The target was a LysR family transcriptional regulator from Spirochaetales, possibly a single domain of it.

Target sequence: MDLDHRFGVRFTLKGSCGPFFGPGVVRLLCHIRSGLSLNKAAREMRMAYSKAWRIVKEAEKEFGFPLLESSIGGRDGGGSRLTSRGESVLDAYLLIEHQLLETAQRLYDQQLEPLLNPPK

Starting nanobody, numbered sequentially along the chain: QVQLVESGGGSVQAGGSLRLSCAASGSPLNNYIVGWFRQAPGKEREGVAALWGRFGITYYADSVKGRFTVSLDNAKNTVYLQMNSLKPEDTALYYCAADLGTFGIGLRPDDYDYWGQGTQVTVSA

Co-folded model of the target and the binder:
Amino acid sequence: MDLDHRFGVRFTLKGSCGPFFGPGVVRLLCHIRSGLSLNKAAREMRMAYSKAWRIVKEAEKEFGFPLLESSIGGRDGGGSRLTSRGESVLDAYLLIEHQLLETAQRLYDQQLEPLLNPPK
Amino acid sequence: QVQLVESGGGSVQAGGSLRLSCAASGSPLNNYIVGWFRQAPGKEREGVAALWGRFGITYYADSVKGRFTVSLDNAKNTVYLQMNSLKPEDTALYYCAADLGTFGIGLRPDDYDYWGQGTQVTVSA
């Protein structure tokens, strides 16, 4: 049974002004970790560069530490890579999301799926 | 951006083994979930196995559990699909694909952004 066909789970950290770290910014950071500049990562997500910059800066403000650092030779203004703490936060988020999905699948199988597909 | 090239396909008798390779360039596969998919003539593309290299998490379709194993060699930036105890119904064009993992590990083709060209596997009765 394919978990992703029947439901989804979103994990979003809330800060002082509402959500600040969730699937969107996480995907942006994953693109940067894969080798893209911030500008190219934003373009890949069909997101304005100014928005991408703003959501990363808001997340840095809420965490209290930088997520991105300048790489050597960043001539296009997007020569950035994740900081060590940025890597750690990203990995923690992805593992939390994975566990939430596993738990949700177990609960769905126990509590909802039998109501939708009762045994004979 | 990552580019993927599959290899290792071929013809084998039922009960035999093959190992497929998915060599990547442009980005380390450790940053991705790598999935193996297959498509038999006249059928929809289906997920076979997936590996989240950074975390060592794997996921297999029920039809291949215990027979297929996915693994990653970071030094070669290559993911392997070891296929044992092959059956005629395993005959298909096999693809590797990569996803950044923001929706979790899974076997849905629509979740994967980067695709190889495919390698043919044919299993004779």
């Amino acid at each position: 049974m394919d978990l992703d066909h029947r439901f989804g789970v979103r994990f979003t950290l809330k800060g002082s002004c509402g959500p600040f770290f969730g699937p969107g910014v996480v995907r942006l950071l994953c693109h940067i970790r894969s080798g893209l500049s911030l500008n190219k990562a934003a373009r890949e997500m069909r997101m304005a560069y100014s928005k991408a910059w703003r959501i990363v800066k808001e997340a840095e403000k809420e965490f209290g530490f930088p997520l991105l650092e300048s790489s050597i030779g960043g001539r296009d203004g997007g020569g950035s890579r994740l900081t060590s703490r940025g890597e750690s936060v990203l990995d923690a988020y992805l593992l939390i999301e994975h566990q939430l999905l596993e738990t949700a699948q177990r609960l769905y199988d126990q509590q909802l799926e039998p109501l939708l597909n009762p045994p004979k | 951006q990552v580019q993927l090239v599959e290899s290792g396909g071929g013809s084998v008798q039922a009960g035999g083994s093959l190992r497929l390779s998915c060599a990547a360039s442009g980005s380390p596969l450790n940053n991705y979930i790598v999935g193996w998919f297959r498509q038999a003539p006249g059928k929809e593309r289906e997920g076979v196995a997936a590996l989240w290299g950074r975390f060592g998490i794997t996921y297999y379709a029920d039809s291949v559990k215990g027979r297929f194993t996915v693994s990653l060699d970071n030094a070669k930036n290559t993911v392997y699909l070891q296929m044992n105890s092959l059956k005629p119904e395993d005959t298909a064009l096999y693809y590797c694909a990569a996803d950044l993992g923001t929706f979790g590990i899974g076997l849905r083709p629509d979740d994967y952004d980067y695709w190889g060209q495919g390698t043919q596997v044919t299993v004779s009765a």

All structures and binding effects described here were computed, not measured.

The first trial applied Y32F/D110E/D113E to the starting nanobody, the initial incumbent. Tyr32 in CDR1 rested against target Ser34, while in CDR3 Asp110 had no steady partner and Asp113 formed a salt bridge with target Arg27. With these changes in place, predicted binding was about the same as the incumbent's, and they were dropped. Phe32 only grazed Ser34, and Glu110 remained unpaired. Glu113 kept the salt bridge but sat near the like-charged target Glu44.

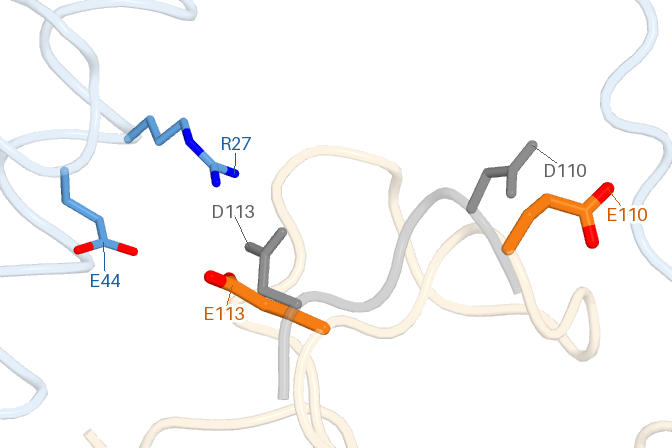
D113E and D110E with target Arg27 and Glu44; in close-ups, old side chains are gray, new ones orange and target residues blue. Here and below, any dashes link polar atoms that lie close in one sampled model; the discussion ignores those that don't recur across predictions.

Next came L100M/D111G/Y114Q in CDR3. Leu100 lay against target Cys30 and His31, whereas Asp111 and Tyr114 made no lasting contact. With this set included, the binder was expected to track the incumbent closely, so the incumbent stayed. Met100 covered the same helical patch, which suggested that either hydrophobic side chain could serve. Elsewhere, binder Tyr59 gained a hydrogen bond to target His98, while CDR1 lost contacts with target Arg33 and Ser34.

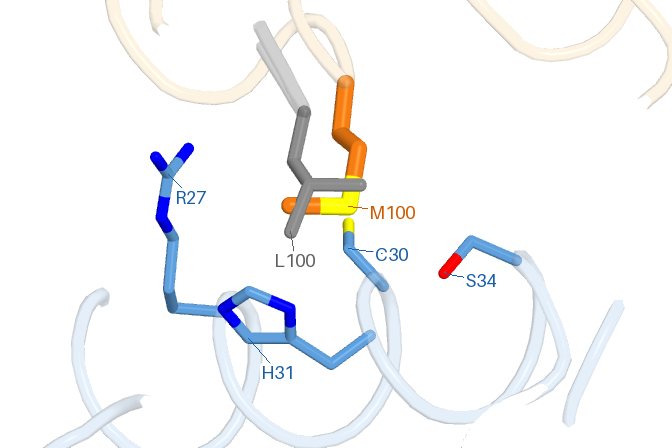
L100M with target Arg27, Cys30, His31 and Ser34.

I57H altered a CDR2 residue that leaned on target His98. In predicted binding, the advantage went to the incumbent by a wide margin. The variant could not be placed on the target with confidence, leaving no contacts to interpret. A polar ring may have been a poor substitute for isoleucine's hydrophobic surface.

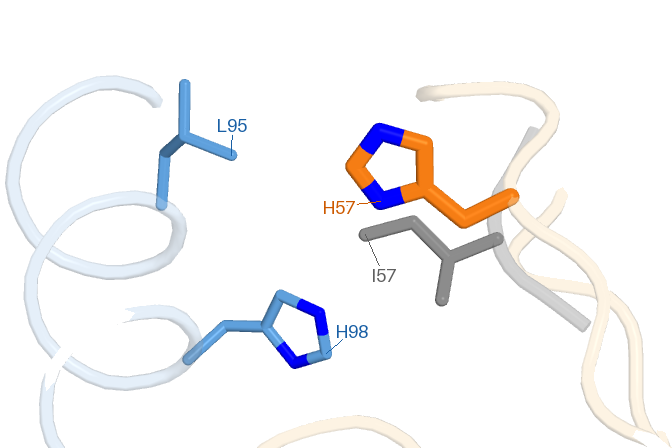
I57H with target Leu95 and His98.

F55W enlarged the CDR2 ring that sat on Asp91, Leu94 and Leu95 of a target helix. Following this change, predicted binding was sharply reduced, and it was discarded. No reliable binding arrangement emerged. Tryptophan's larger ring may not have fitted where phenylalanine did.

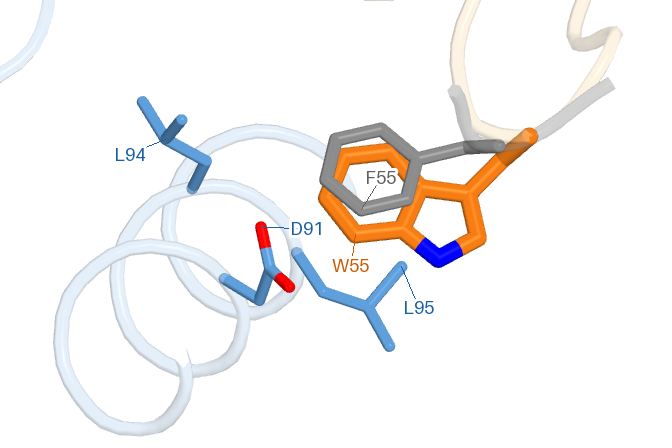
F55W with target Asp91, Leu94 and Leu95.

Y59S/T102A/R108F spanned two loops. Tyr59 in CDR2 brushed target Met1; in CDR3, Thr102 packed against and hydrogen-bonded to target Arg27, and Arg108 lay on target Asp4. With these changes in place, modelled binding roughly matched that of the incumbent, which was retained. Ser59 had no steady partner, Ala102 kept the packing without the hydrogen bond, and Phe108 rested on target Arg6. The Thr102 hydroxyl seemed dispensable, unless another change masked its loss.

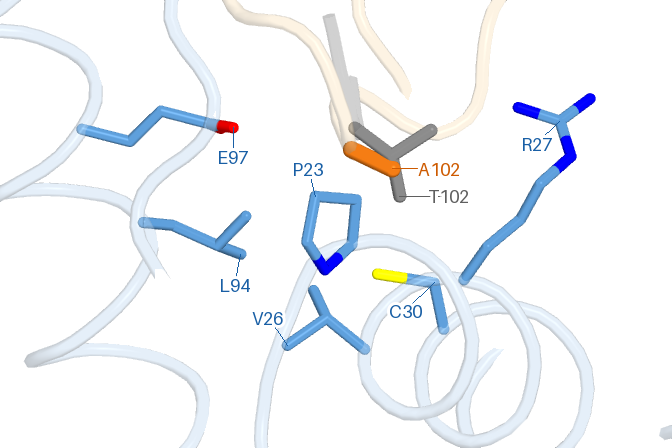
T102A with target Val26, Arg27, Cys30, Leu94 and Glu97.

N31T/D110E changed CDR1's Asn31, which packed against target Arg33 and hydrogen-bonded to its backbone, along with the unpaired Asp110. With both included, the binder was predicted to outbind the incumbent, and it took over that role. Thr31 gave up the hydrogen bond but lay against both Arg33 and Ser34, while Glu110 had no stable contact. A snugger fit on that helix might have helped, but neither change was isolated here.

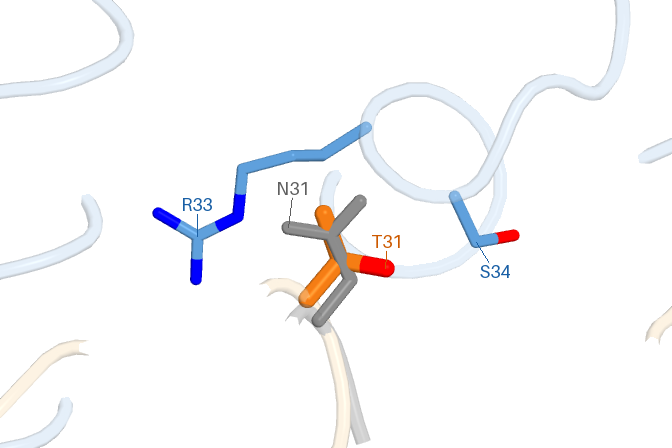
N31T with target Arg33 and Ser34.

F103K/I105L/D113E reworked CDR3. Phe103 grazed target Glu97 and Leu101, Ile105 grazed target His98, and Asp113 paired with target Arg27. The computed comparison favored the variant, which became the incumbent. Leu105 settled onto target Leu101 and Glu102, and binder Tyr59 hydrogen-bonded to His98 and Glu102. Glu113 kept the salt bridge, again near target Glu44, and Lys103 came close to the similarly positive Arg27. Better coverage of the His98 helix may have outweighed these repulsions and some packing lost by binder Trp52 and Thr102, though no single change could be credited.

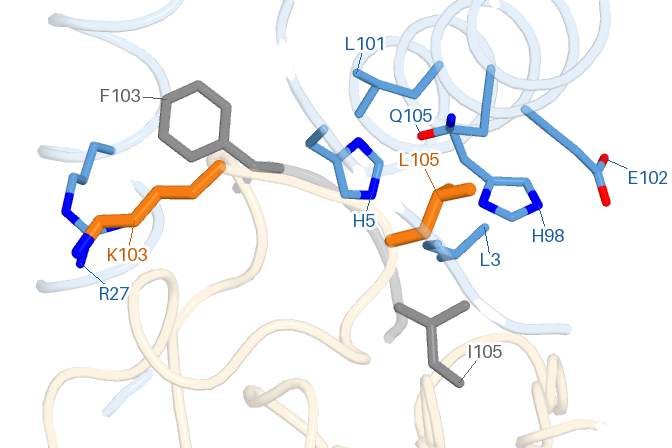
I105L and F103K with target Arg27, His98, Leu101, Glu102 and Gln105.

S27T added a methyl group to the CDR1 serine that hydrogen-bonded to the backbone of target Ser34. Following it, predicted binding was enhanced, and this variant became the incumbent. Thr27 preserved the bond. Binder Trp52 regained its packing on target Leu94, as did Thr102 on target Arg27, while Thr31 loosened from Arg33 and Ser34. The branched side chain may have steadied the loop, but its own contacts did not explain the gain.

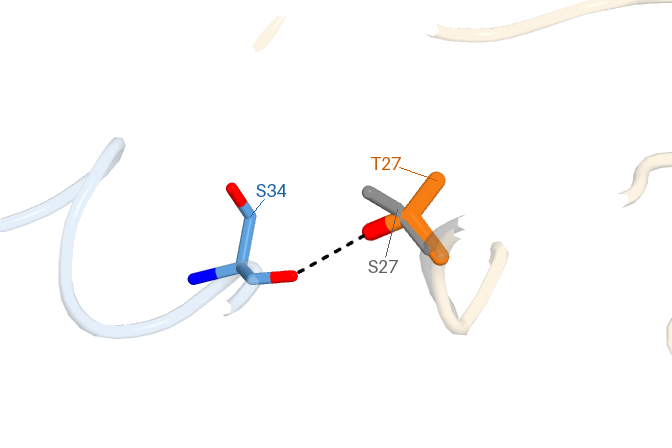
S27T with target Ser34.

F55M replaced the ring lying on target Asp91, Leu94 and Leu95 with a flexible chain. With methionine in place, predicted binding was weaker than the incumbent's, and the change was rejected. Met55 reached Asp91 and Leu95 but not Leu94. Farther off, binder Asp99 lost a salt bridge to target Arg27, and Tyr114 a hydrogen bond to target Glu44. Taken with the tryptophan result, this suggested that the patch needed phenylalanine's particular size and shape.

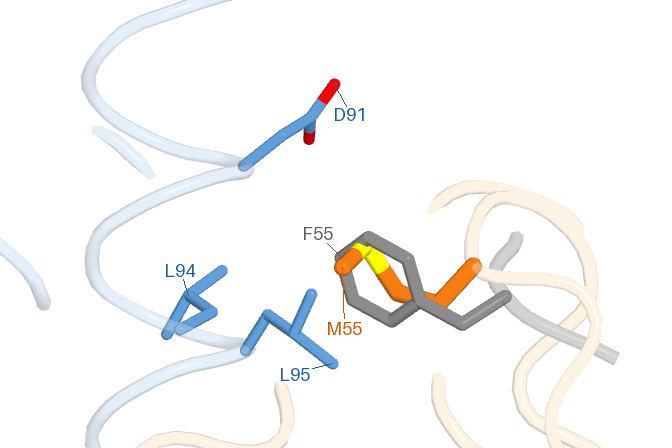
F55M with target Asp91, Leu94 and Leu95.

P28L/Y32L changed two CDR1 residues facing target Ser34, which Pro28 brushed and Tyr32 packed against. Carrying this pair, the binder was expected to fall far short of the incumbent, and the pair was dropped. The nanobody docked differently, with Leu28 against target Leu101 and Gln105, its backbone hydrogen-bonded to Glu102, and Leu32 on His98. Losing the rigid proline, the aromatic ring or both may have undermined the original fit.

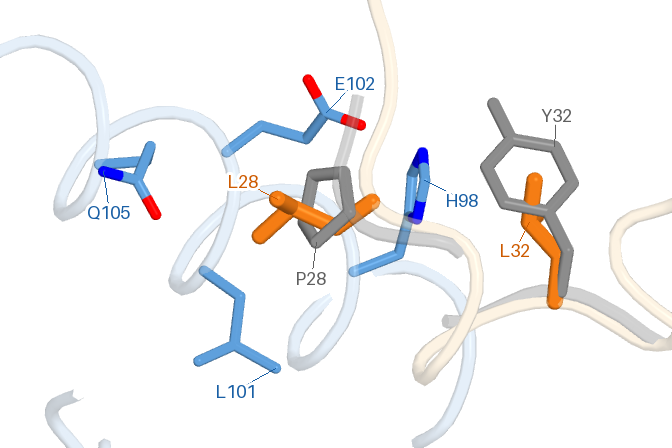
P28L and Y32L with target His98, Leu101, Glu102 and Gln105, the old binder laid onto the new pose.

T102I altered the CDR3 threonine that lay against target Arg27 and hydrogen-bonded to it. On predicted binding, the incumbent had the advantage and stayed. Ile102 lost both interactions and only skimmed target Leu94 and Glu97. Since alanine had been tolerated in an earlier combination, extra bulk was a likelier cause than the missing hydroxyl.

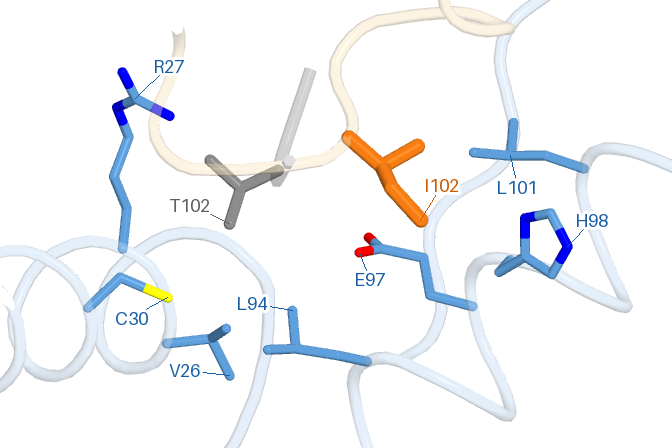
T102I with target Arg27, Cys30, Leu94 and Glu97.

R54T shortened CDR2's Arg54, which formed salt bridges with target Glu87 and Asp91 and packed against Asp91 and the like-charged Arg33. Following this change, modelled binding was reduced, so it was not kept. Thr54 made only glancing contact with Asp91. Pairing with the acidic patch had apparently been worth more than any repulsion from Arg33 cost.

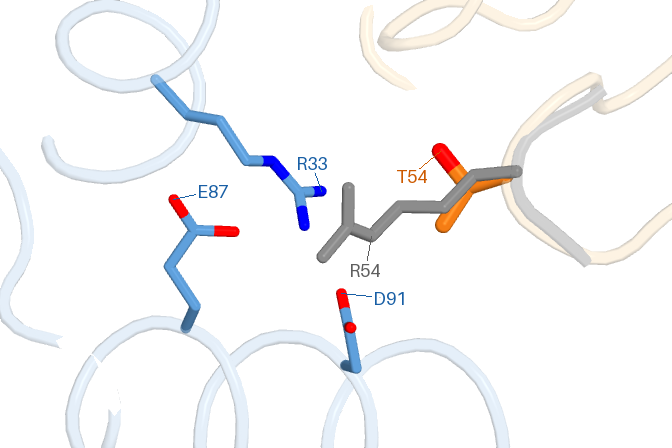
R54T with target Arg33, Glu87 and Asp91.

T31N/R54G/L105I touched all three CDRs. Thr31 grazed target Arg33 and Ser34, Arg54 paired with target Glu87 and Asp91, and Leu105 lay along target Leu101, Glu102 and Gln105. With these changes in place, predicted binding was much weaker than that of the incumbent, which remained. No dependable pose was found. Removing the arginine probably contributed, but so might either reversion to a starting residue.

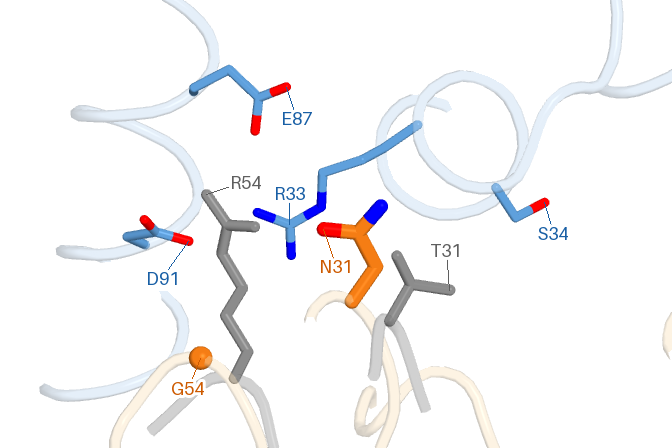
R54G and T31N with target Arg33, Ser34, Glu87 and Asp91.

E110D shortened CDR3's Glu110, which by now formed a salt bridge with Arg6 in a target loop. With aspartate there, the binder was expected to keep pace with the incumbent, and glutamate stayed. Asp110 hardly reached Arg6, so that bridge appeared to add little. This also hinted that N31T had mattered more in the earlier N31T/D110E gain, although the background had since changed.

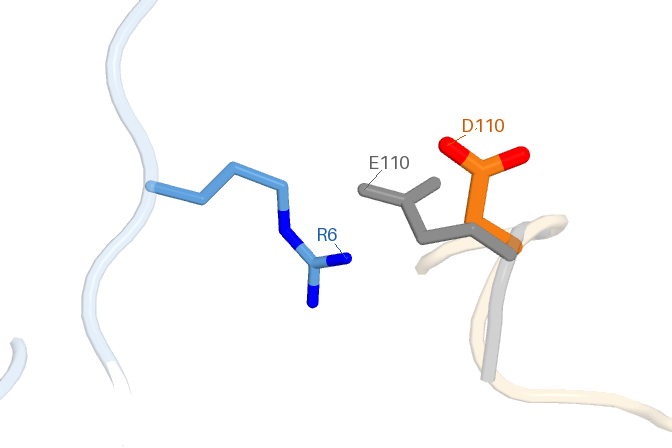
E110D with target Arg6.

R54Q/E110A neutralized Arg54, the partner of target Glu87 and Asp91, and Glu110, the partner of target Arg6. The predicted advantage lay with the incumbent, and both changes were set aside. Gln54 hydrogen-bonded to target Arg33 and Asp91, while Ala110 had no steady contact. Because the Arg6 bridge had seemed expendable, the likelier explanation was that neutral hydrogen bonds could not replace the salt bridges of Arg54.

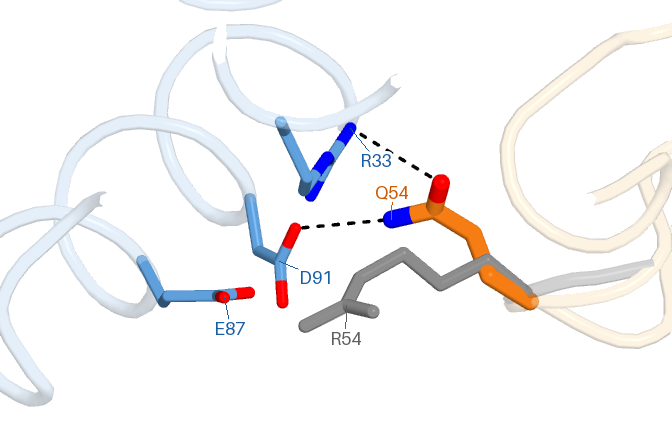
R54Q with target Arg33, Glu87 and Asp91.

N30R/R54G/E110D combined a change at CDR1's Asn30, which had no steady partner, with changes to the residues paired with target Glu87, Asp91 and Arg6. Following these, computed binding was greatly reduced, and the incumbent stood. None of the new residues held a lasting contact. E110D alone had been neutral, so suspicion fell on glycine, which removed the arginine's charge and packing and may have loosened CDR2. A cost from Arg30 could not be excluded.

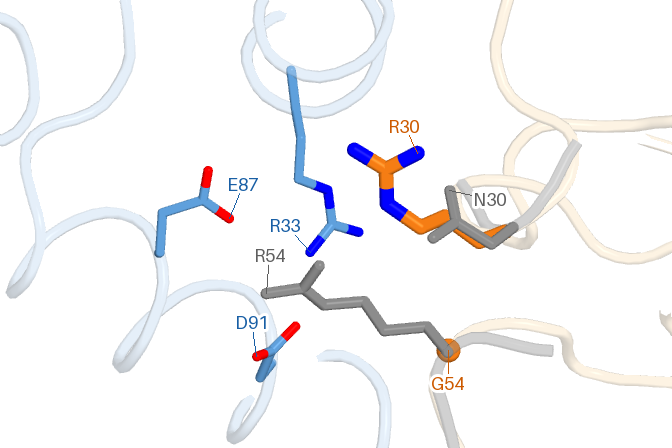
R54G and N30R with target Arg33, Glu87 and Asp91.

T27S/W52F/D99G altered one residue in each CDR. Thr27 hydrogen-bonded to the backbone of target Ser34, Trp52 rested on target Leu94, and Asp99 formed a salt bridge with target Arg27. With these changes in place, predicted binding was far weaker than the incumbent's, and they were rejected. Ser27 kept its bond, but the smaller Phe52 only brushed Leu94 and His98, Gly99 lost the bridge, and binder Tyr114 let go of target Glu44. Undoing the favorable S27T and weakening the other contacts could all have contributed.

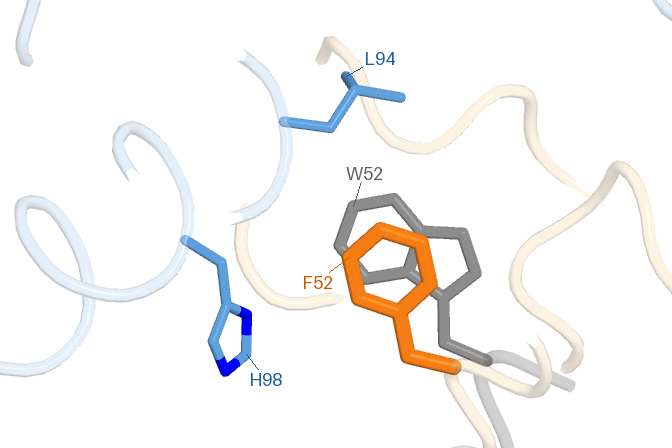
W52F with target Leu94 and His98.

The best design overall was the incumbent established by S27T, carrying S27T/N31T/F103K/I105L/D110E/D113E. Its predicted binding was far better than the starting nanobody's, and its modelled interface was moderately confident.

Final sequence: QVQLVESGGGSVQAGGSLRLSCAASGTPLNTYIVGWFRQAPGKEREGVAALWGRFGITYYADSVKGRFTVSLDNAKNTVYLQMNSLKPEDTALYYCAADLGTKGLGLRPEDYEYWGQGTQVTVSA

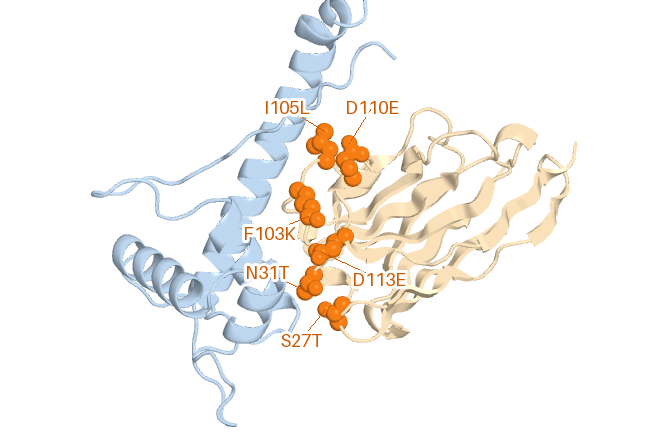
The whole final complex, with the target pale blue, the binder pale orange and side chains that differ from the start as orange spheres.

The predictions favored a binder whose CDR2 fitted the target surface from Glu87 to His98 closely. The best-supported choices were arginine at binder position 54 for target Glu87 and Asp91, phenylalanine at 55 for Leu94 and Leu95, and isoleucine at 57 for His98. Trp52 and Leu105 extended the hydrophobic cover along this helix, though neither was tested alone.

Around target Arg27, the favored binder offered acidic side chains at 99 and 113, a small residue at 102, and leucine or methionine at 100 for neighboring Cys30 and His31. In CDR1, threonine was preferred at 27, bonded to the backbone of target Ser34, and probably at 31. The salt bridge from binder position 110 to target Arg6 appeared optional.

The predictions argued against losing the long, positive side chain at binder position 54, placing tryptophan or methionine at 55, introducing histidine at 57, adding bulk at 102, or replacing Pro28 and Tyr32 together with leucines.